# Fitting an antibody to a TnsA endonuclease domain

How does an antibody grip a surface where greasy leucines lie among charged and polar side chains? It must cover the hydrophobic patches while offering partners to the polar groups it takes out of water. Our target, a TnsA endonuclease N-terminal domain-containing protein from Pseudoalteromonas, poses this problem at a largely helical site.

Target sequence: MCLVESSLEYDACFHFEYSPKIKSFEAQPLGFMYEFEGKSNRYTPDFLLTNTSNKQQLIEIKPKYKTESSDFIARFTQKRKTAREELGIDLVLVTDAQICIEPMLDNLKLLHQYAGYQALTELQLTILNLLARYKKLRVGELTQLIKVTVGDIFSSICRLLTLGKISSDLSSKLSLDSLVWCDE

Starting antibody Fv: VH: EVQLVQSGAEVKKPGESLKISCKGSGYTFTDHPLGWVRQMPGKGLEWMGYIFPRMGSARYSEKFKVQVTISADKSISTAYLQWSSLKASDTAMYYCARTTREKETPIDFDVWGQGTLVTVSS VL: DIVMTQTPLSLSVTPGQPASISCRSSQSLKNPQGPNDLHWYLQKPGQSPQLLIYEASNRFSGVPDRFSGSGSGTDFTLKISRVEAEDVGVYYCMQTRELPPTFGQGTKVEIK

Structure prediction before any mutation:
Amino acid sequence: MCLVESSLEYDACFHFEYSPKIKSFEAQPLGFMYEFEGKSNRYTPDFLLTNTSNKQQLIEIKPKYKTESSDFIARFTQKRKTAREELGIDLVLVTDAQICIEPMLDNLKLLHQYAGYQALTELQLTILNLLARYKKLRVGELTQLIKVTVGDIFSSICRLLTLGKISSDLSSKLSLDSLVWCDE
Amino acid sequence: EVQLVQSGAEVKKPGESLKISCKGSGYTFTDHPLGWVRQMPGKGLEWMGYIFPRMGSARYSEKFKVQVTISADKSISTAYLQWSSLKASDTAMYYCARTTREKETPIDFDVWGQGTLVTVSS
Amino acid sequence: DIVMTQTPLSLSVTPGQPASISCRSSQSLKNPQGPNDLHWYLQKPGQSPQLLIYEASNRFSGVPDRFSGSGSGTDFTLKISRVEAEDVGVYYCMQTRELPPTFGQGTKVEIK
Repeated sequence: MCLVESSLEYDACFHFEYSPKIKSFEAQPLGFMYEFEGKSNRYTPDFLLTNTSNKQQLIEIKPKYKTESSDFIARFTQKRKTAREELGIDLVLVTDAQICIEPMLDNLKLLHQYAGYQALTELQLTILNLLARYKKLRVGELTQLIKVTVGDIFSSICRLLTLGKISSDLSSKLSLDSLVWCDE
Repeated sequence: EVQLVQSGAEVKKPGESLKISCKGSGYTFTDHPLGWVRQMPGKGLEWMGYIFPRMGSARYSEKFKVQVTISADKSISTAYLQWSSLKASDTAMYYCARTTREKETPIDFDVWGQGTLVTVSS
Repeated sequence: DIVMTQTPLSLSVTPGQPASISCRSSQSLKNPQGPNDLHWYLQKPGQSPQLLIYEASNRFSGVPDRFSGSGSGTDFTLKISRVEAEDVGVYYCMQTRELPPTFGQGTKVEIK
């Protein structure tokens, strides 16, 4: 599914962009030197993440099958040790096992199509008001409250999810059965 | 003409089961939520819950959620309120009422059924 | 739950005279988009309730113009400019700002 590192890094960005726990991320942060087998080696992590508590993590993105060799494990252990001891930052390995999770990844890519700066529509404001009243609603239940097309409701839901105005369980395919709600 | 027609009055004993009905006509039944409202003798109105007939999903007032089941059969445009074991305190008038489907904001309880009187006594 | 309090609980009116019913909520009923989620119903003797006013001030279809609603936030009023015999019954306010929807206790209106 995710077969190349550049494709895997691209897909990882969707998870970072839309995670409520991640404040910001930076590709190709400042690298560092580490010692392995008597030699000094330069290493640049793939990402630096800052969470909503302002704690930072360095991220290595690698296909899982490439992380199982003893050579990789030994090198990564030294990289992680060096990051912790010299930078005070944890280095975390992230593979296709965490990135290529369907339908989550497909959902995030769908939501990204609604990215951009535009004011909320009247329908979107109405949906927010109904969710304040009902707490949780299935997307399809909105078709029994508002006289508009299913397509308009679904696109409005995707926009509100992209903006973080509402939440849903993205581990299931977004559909008329999806529950949506407002976080406080 | 939009109408909600409820099943007739019931006289029951404590512990018996009961299922009362509310049949909608003159509109598309699956386009509108339908609620149940209780009125105890000499008392005001209490919302019990509602159902979304197209989805078949029901929501309940905390007070009633273990006491009753709300369901619908959309093939015959009929909603139901059901008790597995009636109590004397269930003696009341029960109304069904629909919510409009509007472009902006739904209007609650624009049409009401005529009511079903349930009497539970030994 | 939002508590709705109606005053008076009973009202005796001479035909042709005005009547006024107050409804107060324990929390604001104004939603961020502007409307107040407060509605008025009339239950005539022996009948089911019927909608009079929705969203505080909007008269429902077929309701005579002698009925009017006003108010915002937590304080709402239903007015009948000239009470007629057919207006007797119990008037209820109801909020739909949040679940569960809740009704006031009712105001019984009678003719003197």

Every structure and binding effect here is computed rather than measured. Numbering is sequential along each chain, and each trial builds on, and is compared with, the current lead.

## Heavy Asp31Arg

Heavy Asp31, in CDR-H1, grazes target Gln144. What happens when arginine reverses its charge?

Predicted affinity is lower, and the starting design stays. The variant cannot be placed reliably on the target, so contacts offer no explanation.

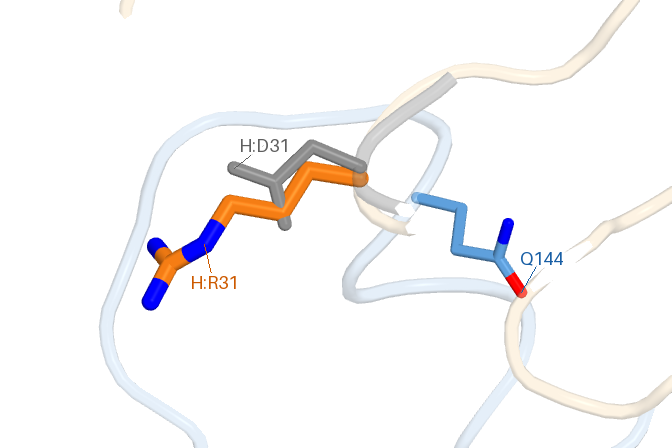
Heavy Asp31Arg near target Gln144, with the old side chain gray, the new one orange and the target blue. Each close-up shows one of several predicted models, with close polar atoms joined by dashes; the discussion ignores those that don't recur across predictions.

## Heavy His32Tyr, Arg54His and Met55Tyr

Heavy His32 brushes target Gln144. In CDR-H2, heavy Arg54 hydrogen-bonds to target Thr143 and Gln144, while heavy Met55 lies against target Arg138, Gly140 and Glu141. Do tyrosine, histidine and tyrosine, respectively, suit these places?

Predicted affinity hardly moves, and the swaps are dropped. Heavy Tyr55 covers the same patch, but Tyr32 has no stable contact and His54 loses both bonds. A new backbone bond from heavy Thr30 to target Gln144 may partly compensate.

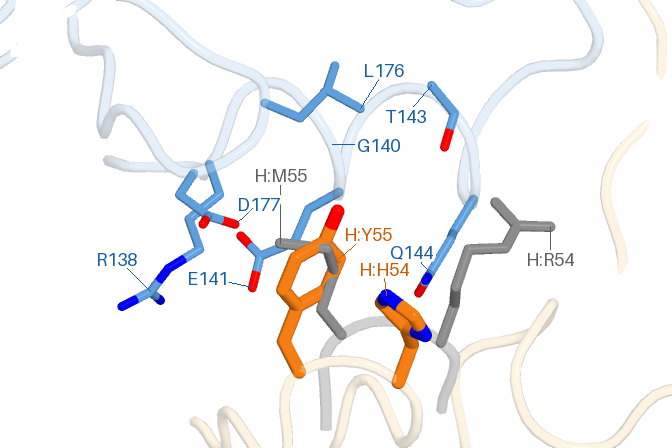
Heavy Met55Tyr and Arg54His beside target Arg138, Gly140, Glu141, Thr143 and Gln144.

## Heavy Glu102Ile

In CDR-H3, heavy Glu102 pairs backbone to backbone with target Leu145 and Lys147. Does an isoleucine side chain make a difference?

Expected affinity is about the same, so glutamate stays. Isoleucine holds no lasting contact, but gains elsewhere, including heavy Phe52 against target Tyr134, may offset that.

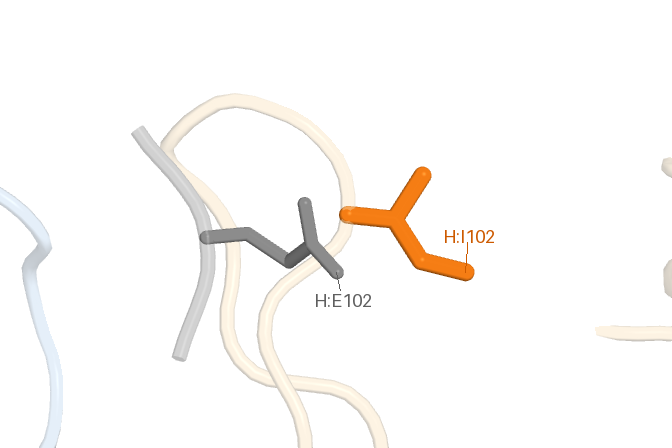
Heavy Glu102Ile, with the old binder overlaid on the new pose.

## Heavy Arg54Ile

Heavy Arg54 bonds to target Thr143 through its side chain and to Gln144 through its backbone. What if it becomes isoleucine?

The swap leaves predicted affinity essentially unchanged and is not kept. The bond to target Thr143 goes, while the backbone bond and packing at Gln144 survive, suggesting that arginine's charged tip is dispensable.

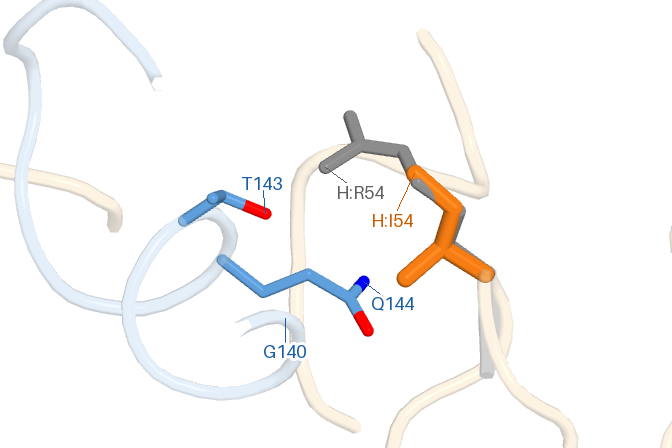
Heavy Arg54Ile with target Gly140, Thr143 and Gln144.

## Heavy Pro33Arg, light Gln33Asn and Glu98Tyr

Heavy Pro33 rests on target Gln144 and Leu145, light Gln33 meets target Leu125 and Thr126, and light Glu98 skims target Arg133 and Lys135. How do arginine, asparagine and tyrosine fare in their places?

Together they are expected to reduce affinity sharply and are discarded. No dependable pose emerges. Arginine may crowd proline's small space, but no swap can be singled out.

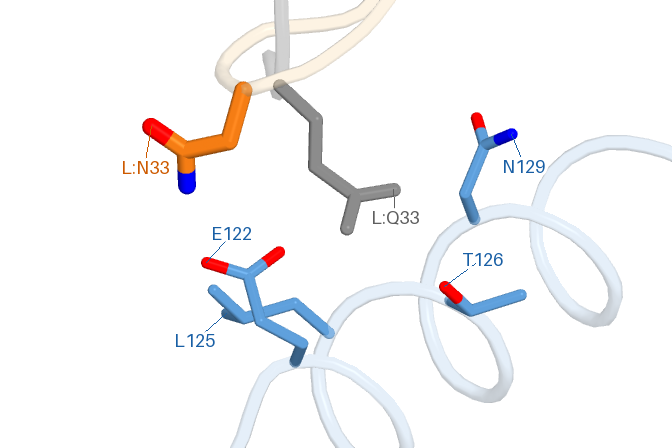
Light Gln33Asn, overlaid on the earlier pose, near target Glu122, Leu125, Thr126 and Asn129.

## Heavy Glu104Tyr and light Pro32Leu

Heavy Glu104 just reaches target Thr126, and light Pro32, in CDR-L1, has no consistent partner. What do tyrosine and leucine do here?

Predicted affinity is higher, and this becomes the current lead. Heavy Tyr104 leans on target Glu122. Light Leu32 nestles against target Leu128 and Asn129, bonding to the latter through its backbone. Added packing and less negative charge near target Glu122 could both contribute.

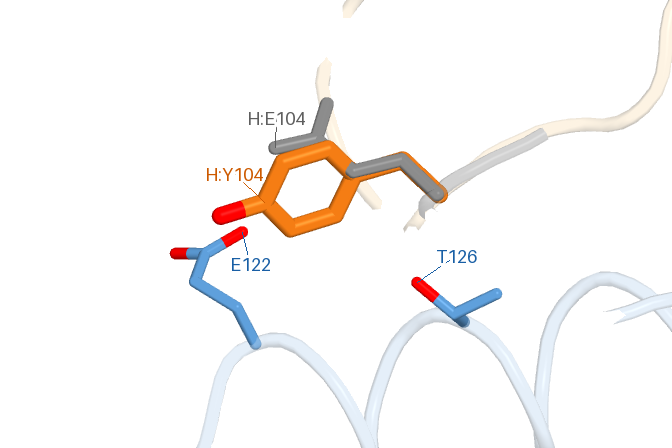
Heavy Glu104Tyr with target Glu122 and Thr126.

## Heavy Phe52Arg, Pro53Tyr and Arg101Val

Heavy Phe52 contacts target Tyr134, Glu141, Gln144 and Leu145, while heavy Pro53 grazes that glutamine. Heavy Arg101 lies along target residues 143 to 147, bonding to their backbone. What follows from substituting arginine, tyrosine and valine?

Modelled affinity falls steeply, so the current lead stands. The variant's pose is uncertain. Losing phenylalanine's broad packing is a plausible cause, though the trial does not isolate it.

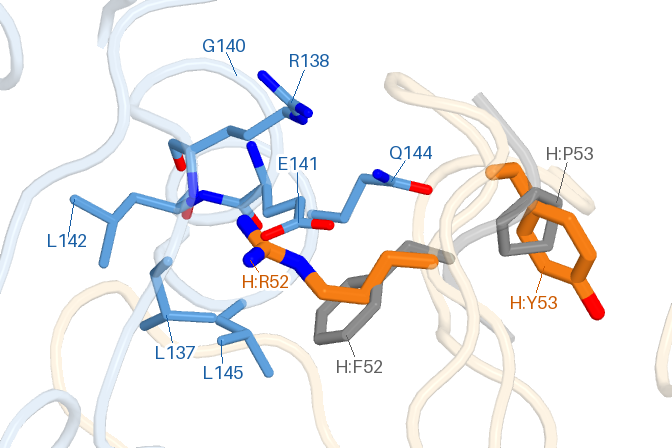
Heavy Phe52Arg and Pro53Tyr, overlaid on the earlier pose, near target Leu137, Glu141, Gln144 and Leu145.

## Heavy Pro53Thr

Heavy Pro53 makes only glancing contact with target Gln144. What about threonine, with nothing else changed?

This swap is expected to enhance affinity and is carried forward. Threonine hydrogen-bonds to target Gln144 through both backbone and side chain. Proline has neither a hydroxyl nor a backbone NH, so better pairing with the glutamine probably explains the gain.

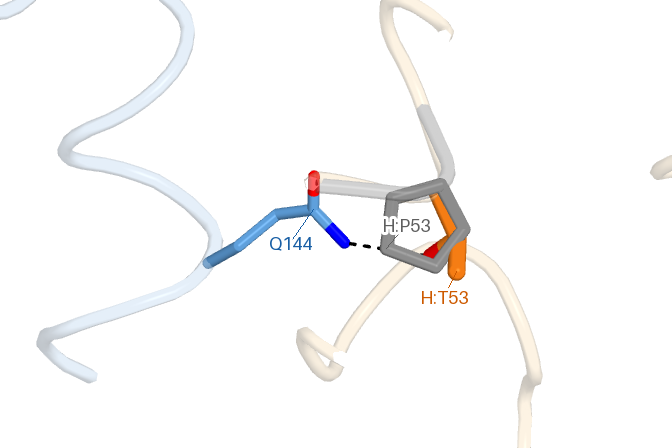
Heavy Pro53Thr beside target Gln144.

## Heavy Arg59Lys, Lys103Phe and Asp108Asn

Heavy Arg59 forms a salt bridge with target Glu141 and bonds to the target's Lys136 backbone. Heavy Lys103 skims target Ile146, Lys147 and Val148, and heavy Asp108 bridges to target Arg133. How do lysine, phenylalanine and asparagine compare?

Predicted affinity is far lower, and none is kept. Heavy Phe103 gains packing against target Glu122, Leu123, Ile146 and Val148, and heavy Lys59 retains the backbone contact. Both salt bridges vanish, however, which likely outweighs the added packing.

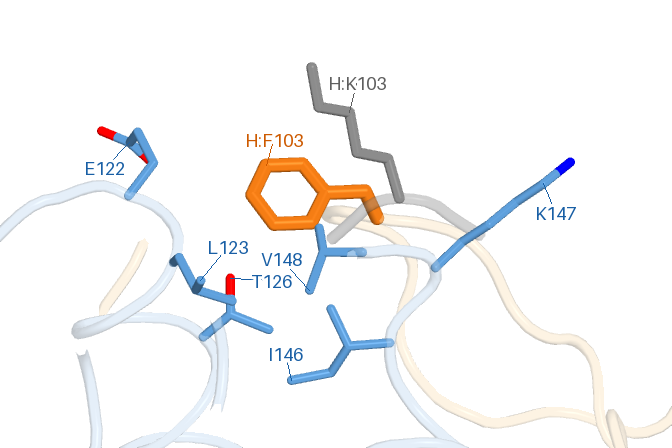
Heavy Lys103Phe among target Glu122, Leu123, Ile146 and Val148.

## Heavy Arg54Gln and Thr100Glu

Heavy Arg54 still bonds to target Thr143 and Gln144, whereas heavy Thr100 lacks a regular partner. Does shifting the charge with glutamine and glutamate matter?

Computed affinity stays about level, and the current lead remains. Heavy Glu100 finds no stable partner either. Heavy Gln54 keeps the backbone bond and packing at target Gln144, again suggesting that arginine is optional.

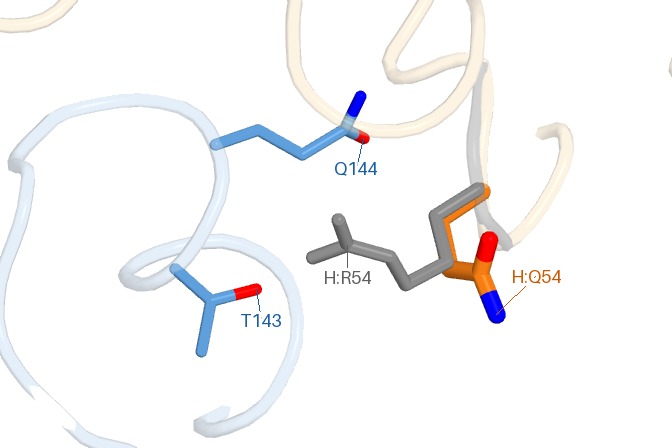
Heavy Arg54Gln with target Thr143 and Gln144.

## Heavy Ala58Thr and Arg101Pro

Heavy Ala58 has no sustained target contact. Heavy Arg101 bonds to the backbone of target Thr143 and lies along Gln144 through Lys147. What comes of threonine at 58 and proline at 101?

The pair is expected to enhance affinity, and both enter the current lead. Heavy Thr58 remains unengaged, while heavy Pro101 fits against target Gln144, Leu145 and Ile146. Light Gln33 gains a bond to target Glu122. Proline may stiffen CDR-H3 in a useful shape, though the swaps' effects cannot be separated.

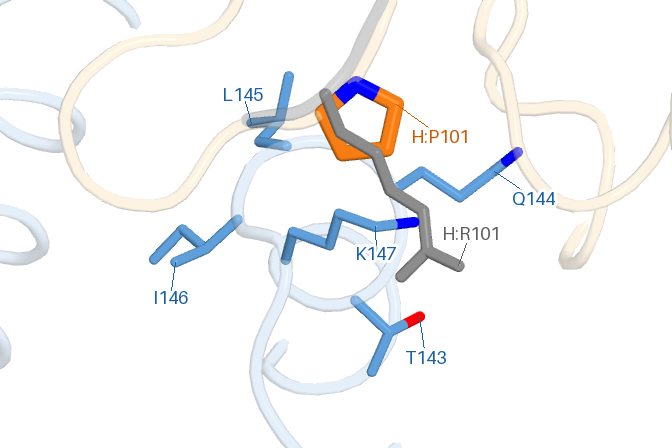
Heavy Arg101Pro alongside target Thr143 through Lys147.

## Heavy Thr99Val, light Gln33Met and Leu99Ile

Heavy Thr99 has no persistent target contact. Light Gln33 bonds to target Glu122 and Thr126 and touches Leu125. In CDR-L3, light Leu99 meets target Tyr134 and pairs with the Arg133 backbone. How do valine, methionine and isoleucine, all nonpolar, perform?

Predicted affinity is higher, so all are kept. Light Met33 settles against target Leu125 and Asn129, light Ile99 preserves leucine's contacts, and heavy Val99 adds none. Elsewhere, heavy Tyr104 bonds to target Glu122, and light Glu98 forms a salt bridge with target Lys135. The benefit may be partly indirect.

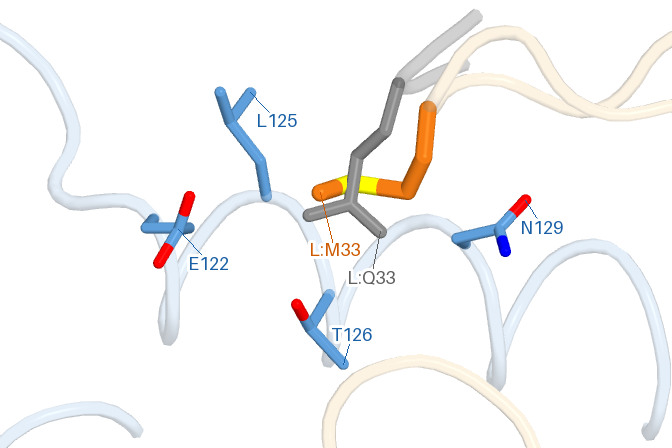
Light Gln33Met with target Glu122, Leu125, Thr126 and Asn129.

## Heavy Tyr104Glu and Pro106Leu, light Thr96Arg

Heavy Tyr104 bonds to target Glu122, heavy Pro106 covers target Leu145, and the light Thr96 backbone bonds to target Arg133. What if they become glutamate, leucine and arginine?

Expected affinity drops, and the swaps are set aside. Heavy Leu106 still covers target Leu145, but heavy Glu104 loses contact, and light Arg96 brings positive charge close to target Arg133. Lost contact and repulsion may both be costly.

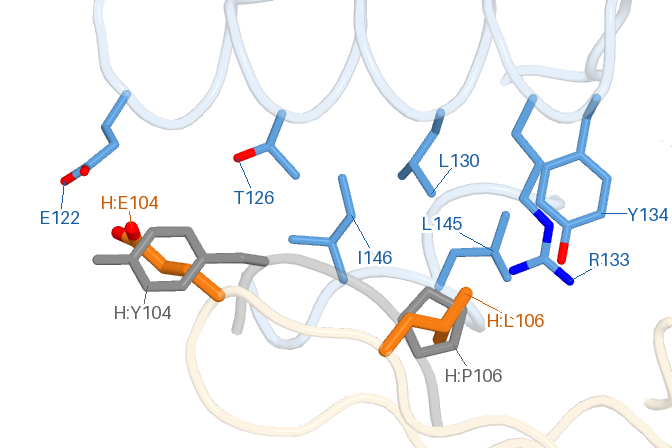
Heavy Pro106Leu and Tyr104Glu near target Glu122, Leu130, Arg133 and Leu145.

## Heavy Phe29Tyr and light Asn31Leu

Heavy Phe29 brushes target Gln144, and light Asn31 sits against target Asn129. What do tyrosine and leucine change?

They are expected to reduce affinity and are not adopted. Both positions keep their contacts, but light Leu32 and Met33 lose their packing against target Asn129, hinting at a disturbed CDR-L1.

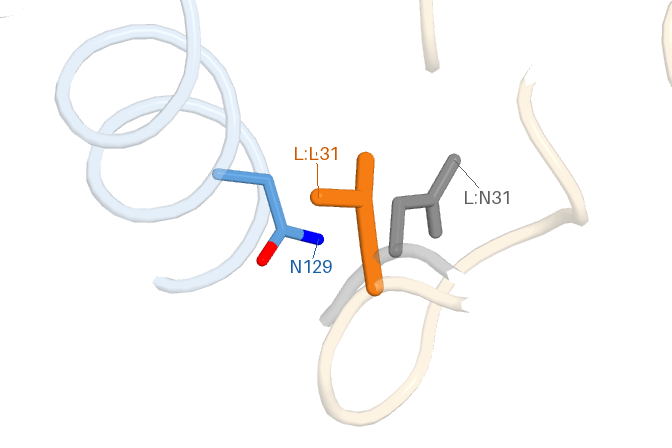
Light Asn31Leu beside target Asn129.

## What this target asks of a binder

The best design carries heavy Pro53Thr, Ala58Thr, Thr99Val, Arg101Pro and Glu104Tyr, with light Pro32Leu, Gln33Met and Leu99Ile. Its predicted affinity is far higher than the start's, and its interface is modelled with confidence.

Its sequence: VH: EVQLVQSGAEVKKPGESLKISCKGSGYTFTDHPLGWVRQMPGKGLEWMGYIFTRMGSTRYSEKFKVQVTISADKSISTAYLQWSSLKASDTAMYYCARVTPEKYTPIDFDVWGQGTLVTVSS VL: DIVMTQTPLSLSVTPGQPASISCRSSQSLKNLMGPNDLHWYLQKPGQSPQLLIYEASNRFSGVPDRFSGSGSGTDFTLKISRVEAEDVGVYYCMQTREIPPTFGQGTKVEIK

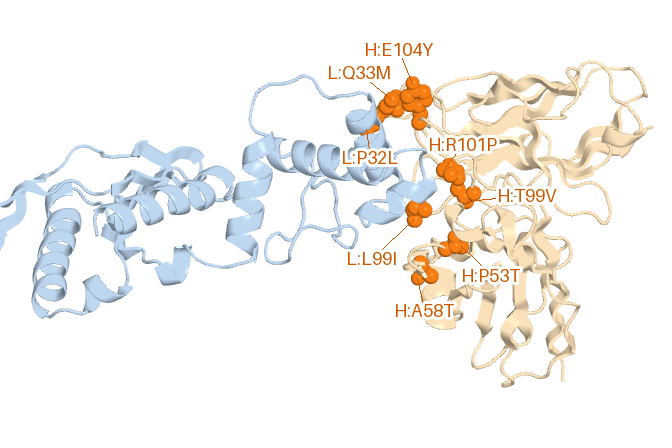
The final complex, with the target pale blue, the binder pale orange and changed side chains as orange spheres.

The predictions favor surrounding target Gln144 and Leu145 with a small hydrogen-bonding residue at heavy 53, an aromatic ring at heavy 52 and compact prolines at heavy 33 and 101. They favor complementary charges, with heavy Arg59 facing target Glu141 and heavy Asp108 facing target Arg133. Along the target helix from Glu122 to Asn129, they favor tyrosine at heavy 104 and hydrophobic side chains at light 32 and 33. Of these preferences, only threonine at heavy 53 rests on an isolated swap.

Heavy 54 appears tolerant. The changes to avoid, on these predictions, are arginine at heavy 31 and, less certainly, bulk at heavy 33, leucine at light 31, positive charge beside target Arg133, and trading salt bridges for extra packing.